Minibinder design against a Roseovarius DUF4376 protein

A leucine sits in the middle of the helical site on this target, a DUF4376 domain-containing protein from an unclassified Roseovarius, with charged side chains toward the edges. All structures and outcomes here come from computer prediction, and none is measured.

Target sequence: MTLYKNVNGERVEMSAAEEQALRDEWALEPVPTSGDVNRERDRRLNAGVTVNVTGYGDIPVQGGPGDQINMLALGSTAQELIGAGVTAAVVPFRDAVNTMHDLTPEQVAEMVRKAKEAASAIYATSWAMKDGTGDFSGGIPSDFTADTHWP

Starting binder, 90 residues: MSEDDESRRRFLEELREQLQELIEQAEQLLEEAEDDDDDDDDREDILSMLLEFLKELLDDVEDALDDGDGDDFLVEFIAQAREFIKRISN

The two are predicted to dock like this:
Amino acid sequence: MTLYKNVNGERVEMSAAEEQALRDEWALEPVPTSGDVNRERDRRLNAGVTVNVTGYGDIPVQGGPGDQINMLALGSTAQELIGAGVTAAVVPFRDAVNTMHDLTPEQVAEMVRKAKEAASAIYATSWAMKDGTGDFSGGIPSDFTADTHWP
Amino acid sequence: MSEDDESRRRFLEELREQLQELIEQAEQLLEEAEDDDDDDDDREDILSMLLEFLKELLDDVEDALDDGDGDDFLVEFIAQAREFIKRISN
Repeated sequence: MTLYKNVNGERVEMSAAEEQALRDEWALEPVPTSGDVNRERDRRLNAGVTVNVTGYGDIPVQGGPGDQINMLALGSTAQELIGAGVTAAVVPFRDAVNTMHDLTPEQVAEMVRKAKEAASAIYATSWAMKDGTGDFSGGIPSDFTADTHWP
Repeated sequence: MSEDDESRRRFLEELREQLQELIEQAEQLLEEAEDDDDDDDDREDILSMLLEFLKELLDDVEDALDDGDGDDFLVEFIAQAREFIKRISN
């Protein structure tokens, strides 16, 4: 497509250099948005986290929003059992790869807390990027998906 | 603004109101747990995590209102949080 410009009321064909400069301006990479940051945050949440549970071992845990509310419900059950003096491994939990665990109420409480801490660290990074705080005073970095920015 | 865009914005504003209400309820429950000399630290921990979760959802709704780029899956999560608050209020 041939591009034209208006010069003193006349339609003049752009030079190849002028046309290329305009095309380069149109092709400038988009500045990352808050929505872009939220999509990267969600990708990292959905990847999940492996938490180490004291005296038990590593458990891969799903981290999406629905998983987080389910974990809080399980944590609430664990706290009731702790209050009732239950110490046996009577709480079943299905992990991110469908492996079943039998956990004590204290082990569940630890797992829930660590899973939430991991999710909260990811959210904190996303907020710092969007708000321009901490290491992000220059705004959302162009390489916002780089692992070096995220926990 | 199309009717679909207006309807979506109204829906998001309703979700924001619901989240603000839930956050206020969770804050009240947390304040009550902190003031209770019976020392229910476990309840405080759960309420603090719930409150943080609700604020995370509210941020998503507010971003959707600003950008017009919304997430359609929040209704179920808000409903689950509401039921959770109802359960632990008893």

That leucine is the target's L72, which the starting binder covers with M49 and L50 from helix 2 and F84 from helix 3. Substitutions always refer to the binder, and each design is built on and compared with the best so far, called the working design.

Design 1. Predicted affinity for D36A+D42F+E56S+F77L: greatly improved. Binder D42 touches only the target's Q79, whereas F42 also reaches G75, A109 and V112, plausibly burying a nonpolar patch. S56 gives up a salt bridge to the target's K116, L77 stays on its P65, and A36 has no lasting contact. The gain cannot be apportioned, and the whole set enters the working design.

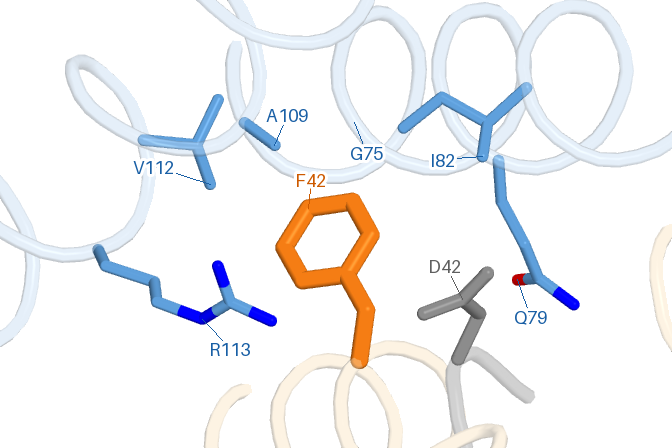
D42F beside target G75, Q79, A109 and V112, with the old side chain gray, the new one orange and target residues blue. In every panel, a dashed line is a polar contact in that particular model; only those that persist from model to model count as bonds in the text.

Design 2. D40F+M49D+D60L+F84L seems, in the model, to diminish affinity sharply. No reliable complex emerges. D49 would bring a charge against the target's L72, while F40 and L60 cannot keep the polar bonds to its Q79, N38 and R41. Any of these could be responsible.

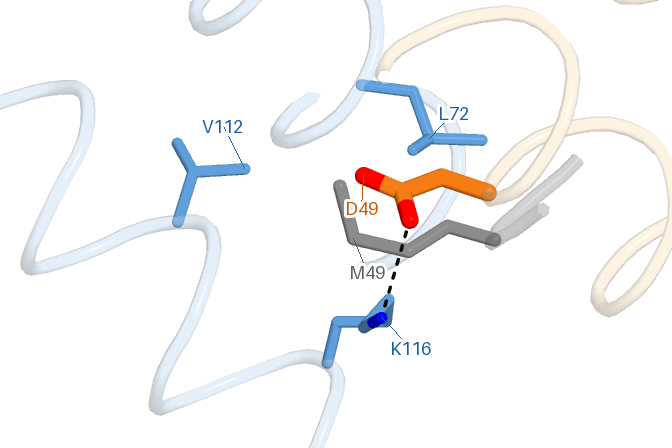
M49D with target L72, V112 and K116.

Design 3. With I46L, the binder is predicted to bind about as before. Leucine keeps the contact with the target's G75 and adds L72, but either aliphatic shape appears to serve. The working design keeps I46.

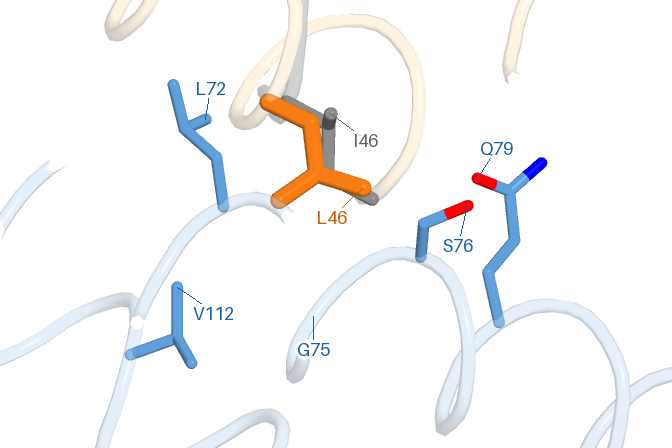
I46L with target L72, G75, S76 and Q79.

Design 4. Grafting L50Q onto the working design greatly loosens its predicted grip. The model finds no dependable binding arrangement. L50 rests against the target's L72, so a polar amide probably spoils a hydrophobic contact, the binder's own packing, or both.

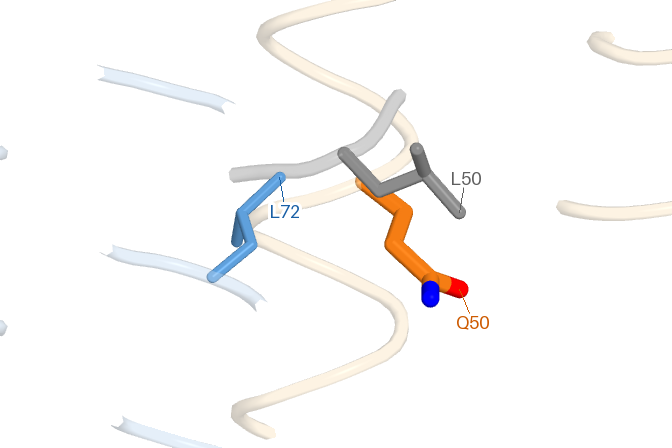
L50Q, overlaid on the earlier design's pose, with target L72.

Design 5. Bottom line on R43Q+D59V+D63S+Q80R: much poorer predicted binding. The binder cannot be placed with confidence. Its D59 and D63 both pair with the target's K130, so removing their charges is a plausible cause, though the changes facing target Q79 and I69 may also count.

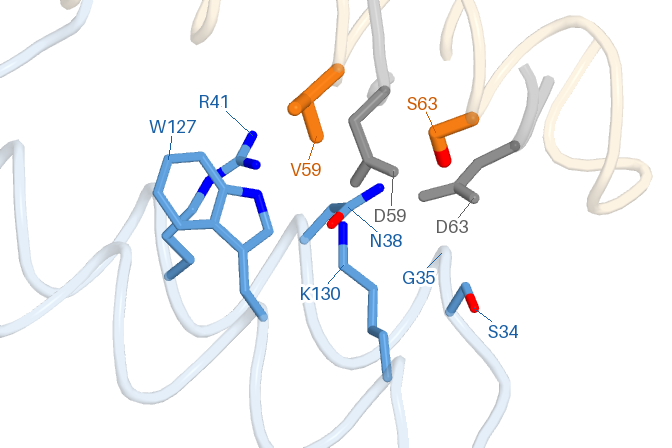
D63S and D59V, overlaid on the earlier design's pose, with target N38, R41, W127 and K130.

Design 6. Next to the working design, the D45S+D69G+R87Y variant is predicted to bind worse. S45 and G69 forfeit salt bridges to the target's R113 and R39, and Y87 hydrogen-bonds to its E80 instead of T77. The lost charge pairs may outweigh that new bond.

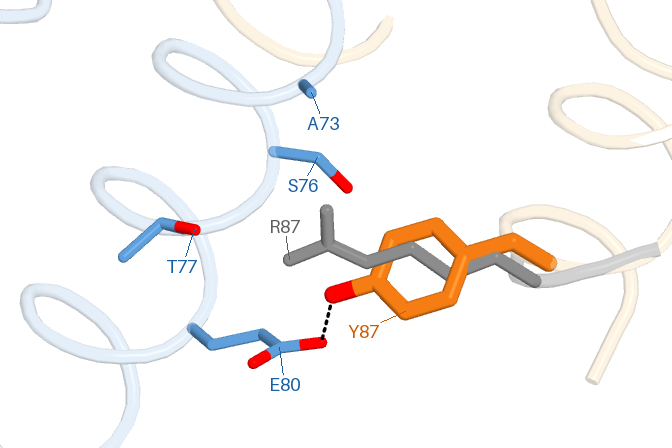
R87Y with target S76, T77 and E80.

Design 7. Predicted affinity for F42L+M49L+D60Q+D63N: severely compromised. No trustworthy pose results. Leucine offers less surface than F42 to the target's A109 and V112, and neutral amides cannot replace the salt bridges to its R41 and K130. The causes remain entangled.

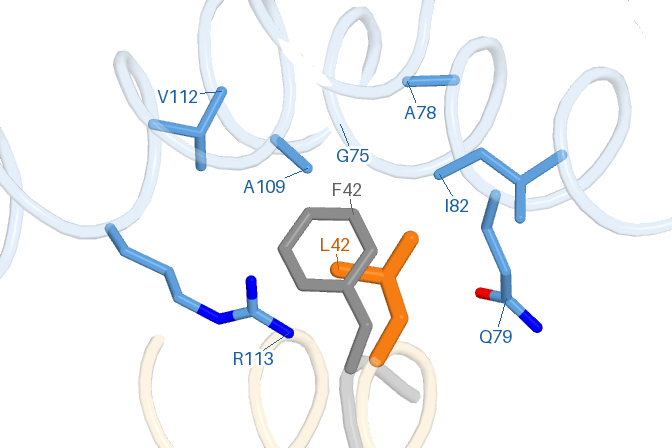
F42L, overlaid on the earlier design's pose, with target G75, Q79, A109 and V112.

Design 8. D4E+D59W+Q80M+I85L seems to diminish computed affinity greatly. W59 lies against the target's W127, K130 and D131 but gives up the salt bridge to K130, and binder D40 loses its hydrogen bond to target Q79. M80 stays on the target's I69, while positions 4 and 85 remain out of steady contact. Aromatic packing may be a poor exchange for the charge pair.

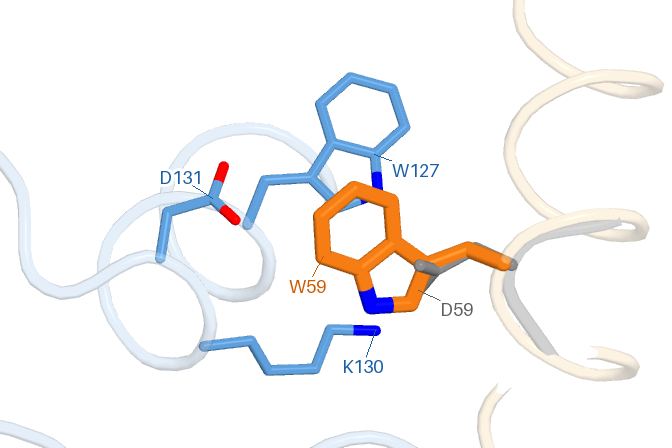
D59W with target W127, K130 and D131.

Design 9. With D45N+F53K+D63S+I88T, the binder is expected to bind far more loosely. The model settles on no convincing complex. K53 would put a charge where phenylalanine covers the target's P65, Q68 and I69, and the acids paired with its R113 and K130 at positions 45 and 63 vanish too.

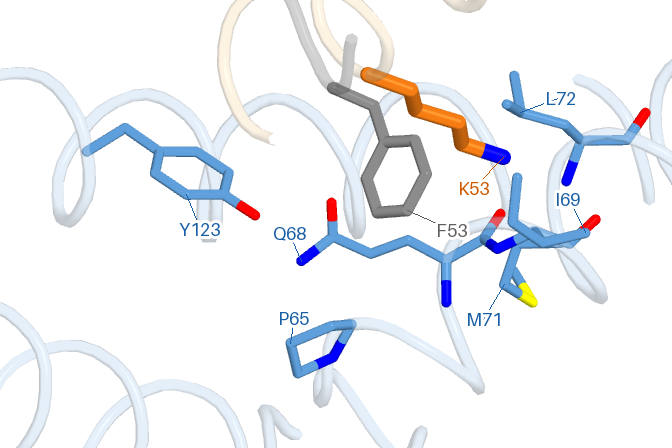
F53K, overlaid on the earlier design's pose, with target P65, Q68 and I69.

Design 10. Grafting F53M onto the working design leaves its predicted grip about unchanged. Methionine keeps the target's Q68 and I69 but lets go of P65, suggesting that a nonpolar side chain can suffice without a ring. F53 is retained.

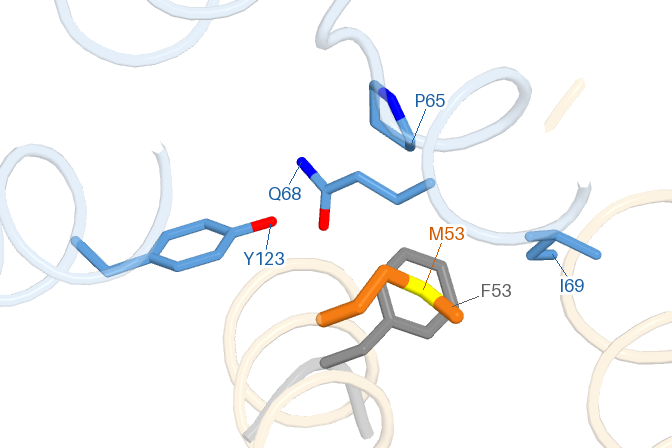
F53M with target P65, Q68 and I69.

Design 11. Bottom line on L50I+D63S+D67N: far poorer predicted binding. The pose is too uncertain to read. Isoleucine branches closer to the backbone and may fit the target's L72 badly, while S63 removes a charge partner for its K130. Binder D67 only grazes the target, making it a weaker suspect.

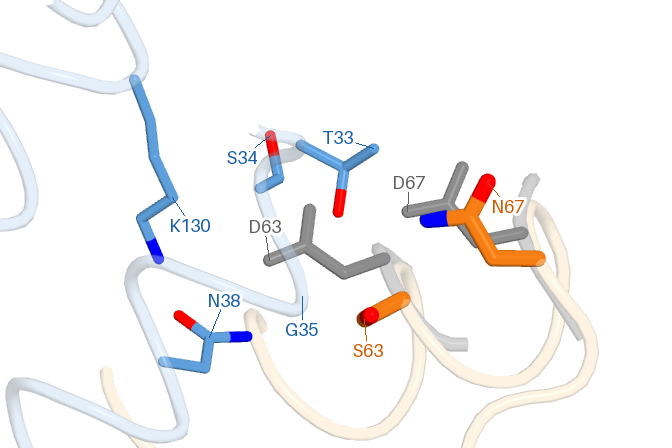
D63S and D67N with target S34, G35, N38 and K130.

Design 12. Next to the working design, the F42M+E52D+D63L variant is predicted to bind much worse. M42 reaches the target's A78 but leaves V112, and D52 preserves the hydrogen bond to its S120. L63 touches only target G35, abandoning the bonds to N38 and K130. The losses at positions 42 and 63 are the likelier causes.

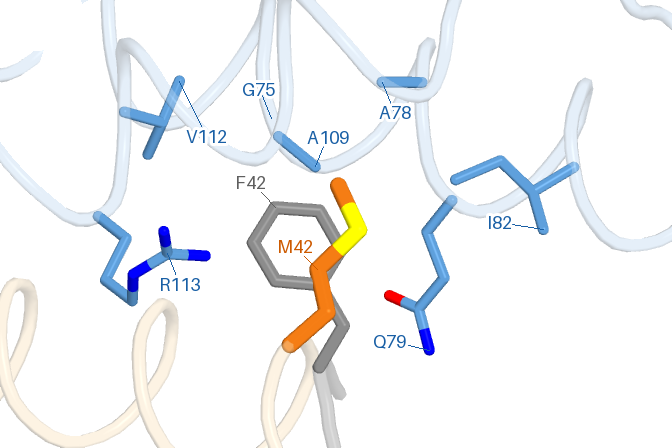
F42M with target G75, A78, Q79, A109 and V112.

Design 13. Predicted affinity for F42D+M49W+D59W: compromised. Binder D42 retreats to the target's Q79 alone, and W59 again sacrifices the salt bridge to its K130. W49, however, extends beyond the methionine's L72 and K116 to target Q68, M71, V112 and A115, with a hydrogen bond to Q68. There seems to be room for a ring here, though the other substitutions obscure its value.

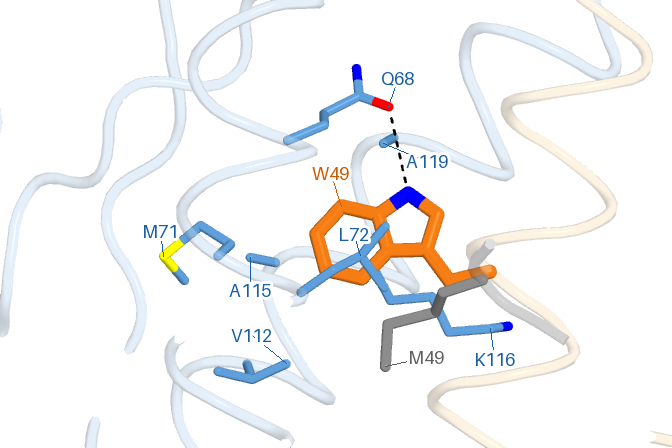
M49W with target Q68, M71, L72, V112, A115 and K116.

Design 14. M49Y seems, by prediction, to enhance affinity. Tyrosine keeps the target's L72 and K116 and adds Q68, M71 and V112, probably filling a largely nonpolar hollow that methionine only partly covers. Binder R43 leaves target Q79, but the net gain belongs to this lone substitution, which joins the working design.

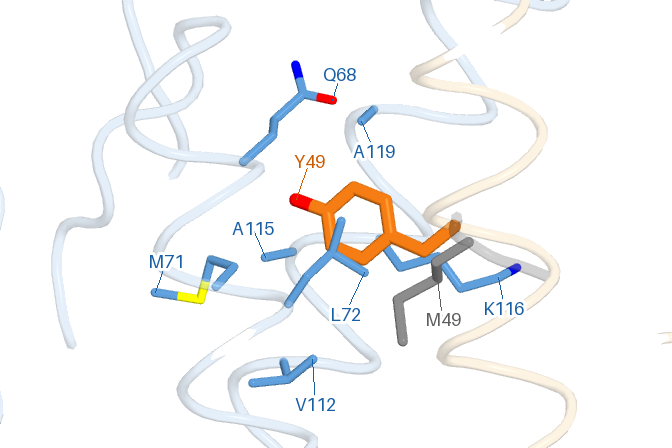
M49Y with target Q68, M71, L72, V112 and K116.

Design 15. With Q80M, the binder is predicted to bind much as before. Both side chains rest on the target's I69, so extra hydrophobicity apparently adds little, and Q80 stays. This also makes Q80M an unlikely cause of the drop in design 8.

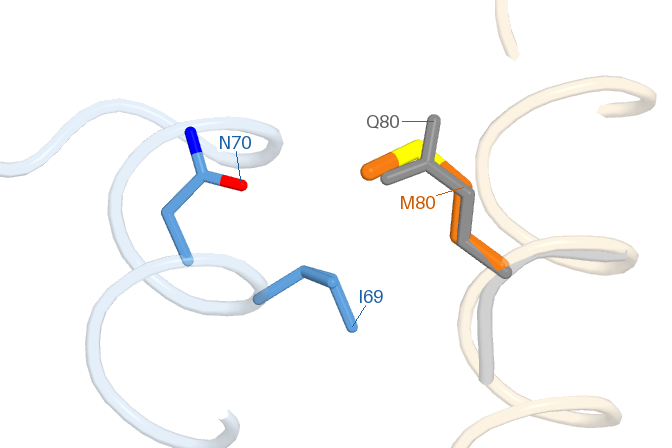
Q80M with target I69 and N70.

Design 16. Grafting I46L+L77Y+F84Q onto the working design improves its predicted grip. L46 and Y77 keep their predecessors' contacts with the target's G75 and P65. Q84 stays on its L72 and A73 but leaves S76, where binder R87 now settles while hydrogen-bonding to the A73 backbone. The smaller residue at 84 may make room for that arginine, although no substitution can claim the gain alone. All are carried forward.

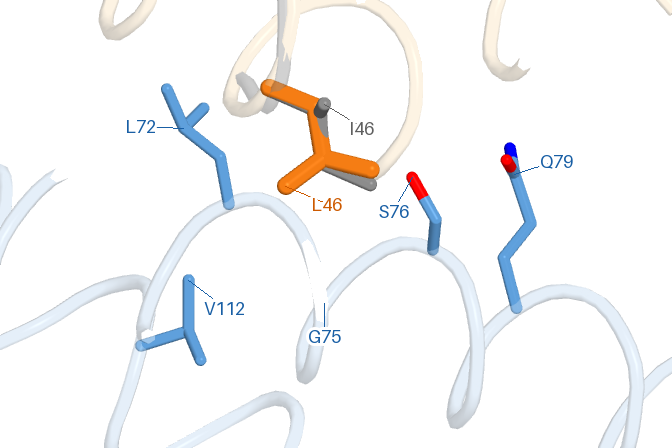
I46L with target L72, G75, S76 and Q79.

Design 17. Bottom line on S2T+D67E+V75A: predicted binding essentially unaffected. E67 forms a salt bridge with the target's R39, perhaps too exposed to add much, while T2 and A75 make no lasting contact. None is adopted.

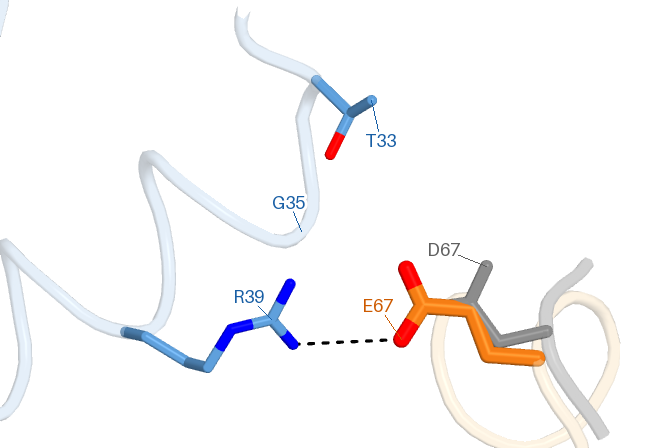
D67E with target T33, G35 and R39.

The best overall is design 16, which carries D36A+D42F+I46L+M49Y+E56S+F77Y+F84Q relative to the start. It has a confidently modelled interface and is predicted to bind far better than the starting binder.

Final sequence: MSEDDESRRRFLEELREQLQELIEQAEQLLEEAEDADDDDDFREDLLSYLLEFLKSLLDDVEDALDDGDGDDFLVEYIAQAREQIKRISN

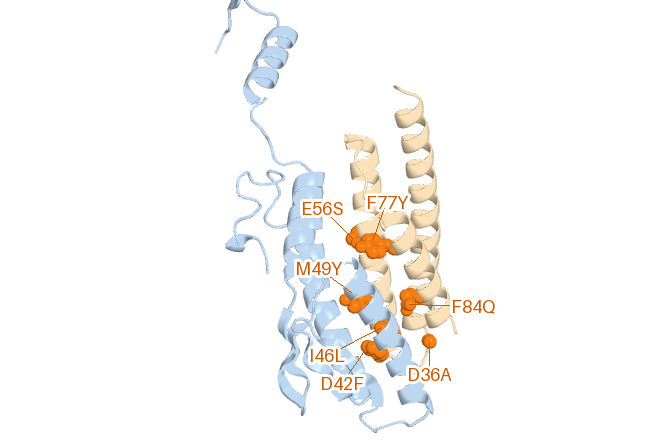
The final complex, with the target pale blue, the binder pale orange and side chains that differ from the start as orange spheres.

For this target, the predictions favor a hydrophobic face on binder helix 2. They point to phenylalanine at 42 over the target's A109 and V112, tyrosine at 49 across its M71, L72 and V112, and leucine at 50 against L72. Position 46 accepts isoleucine or leucine, and 53 accepts phenylalanine or methionine. Helix 3 appears more forgiving, with Y77, Q80, Q84 and R87 running along the target from P65 to E80.

Around that face, the predictions favor keeping the binder's acids: D59 and D60 toward the target's R41 and K130, D63 toward its N38, and D45 near its R113. Every design that replaces one of these fares worse, though always alongside other substitutions. They argue against glutamine at 50 and, less directly, against charges at 42, 49 or 53 and against trading the acids for bulky nonpolar side chains.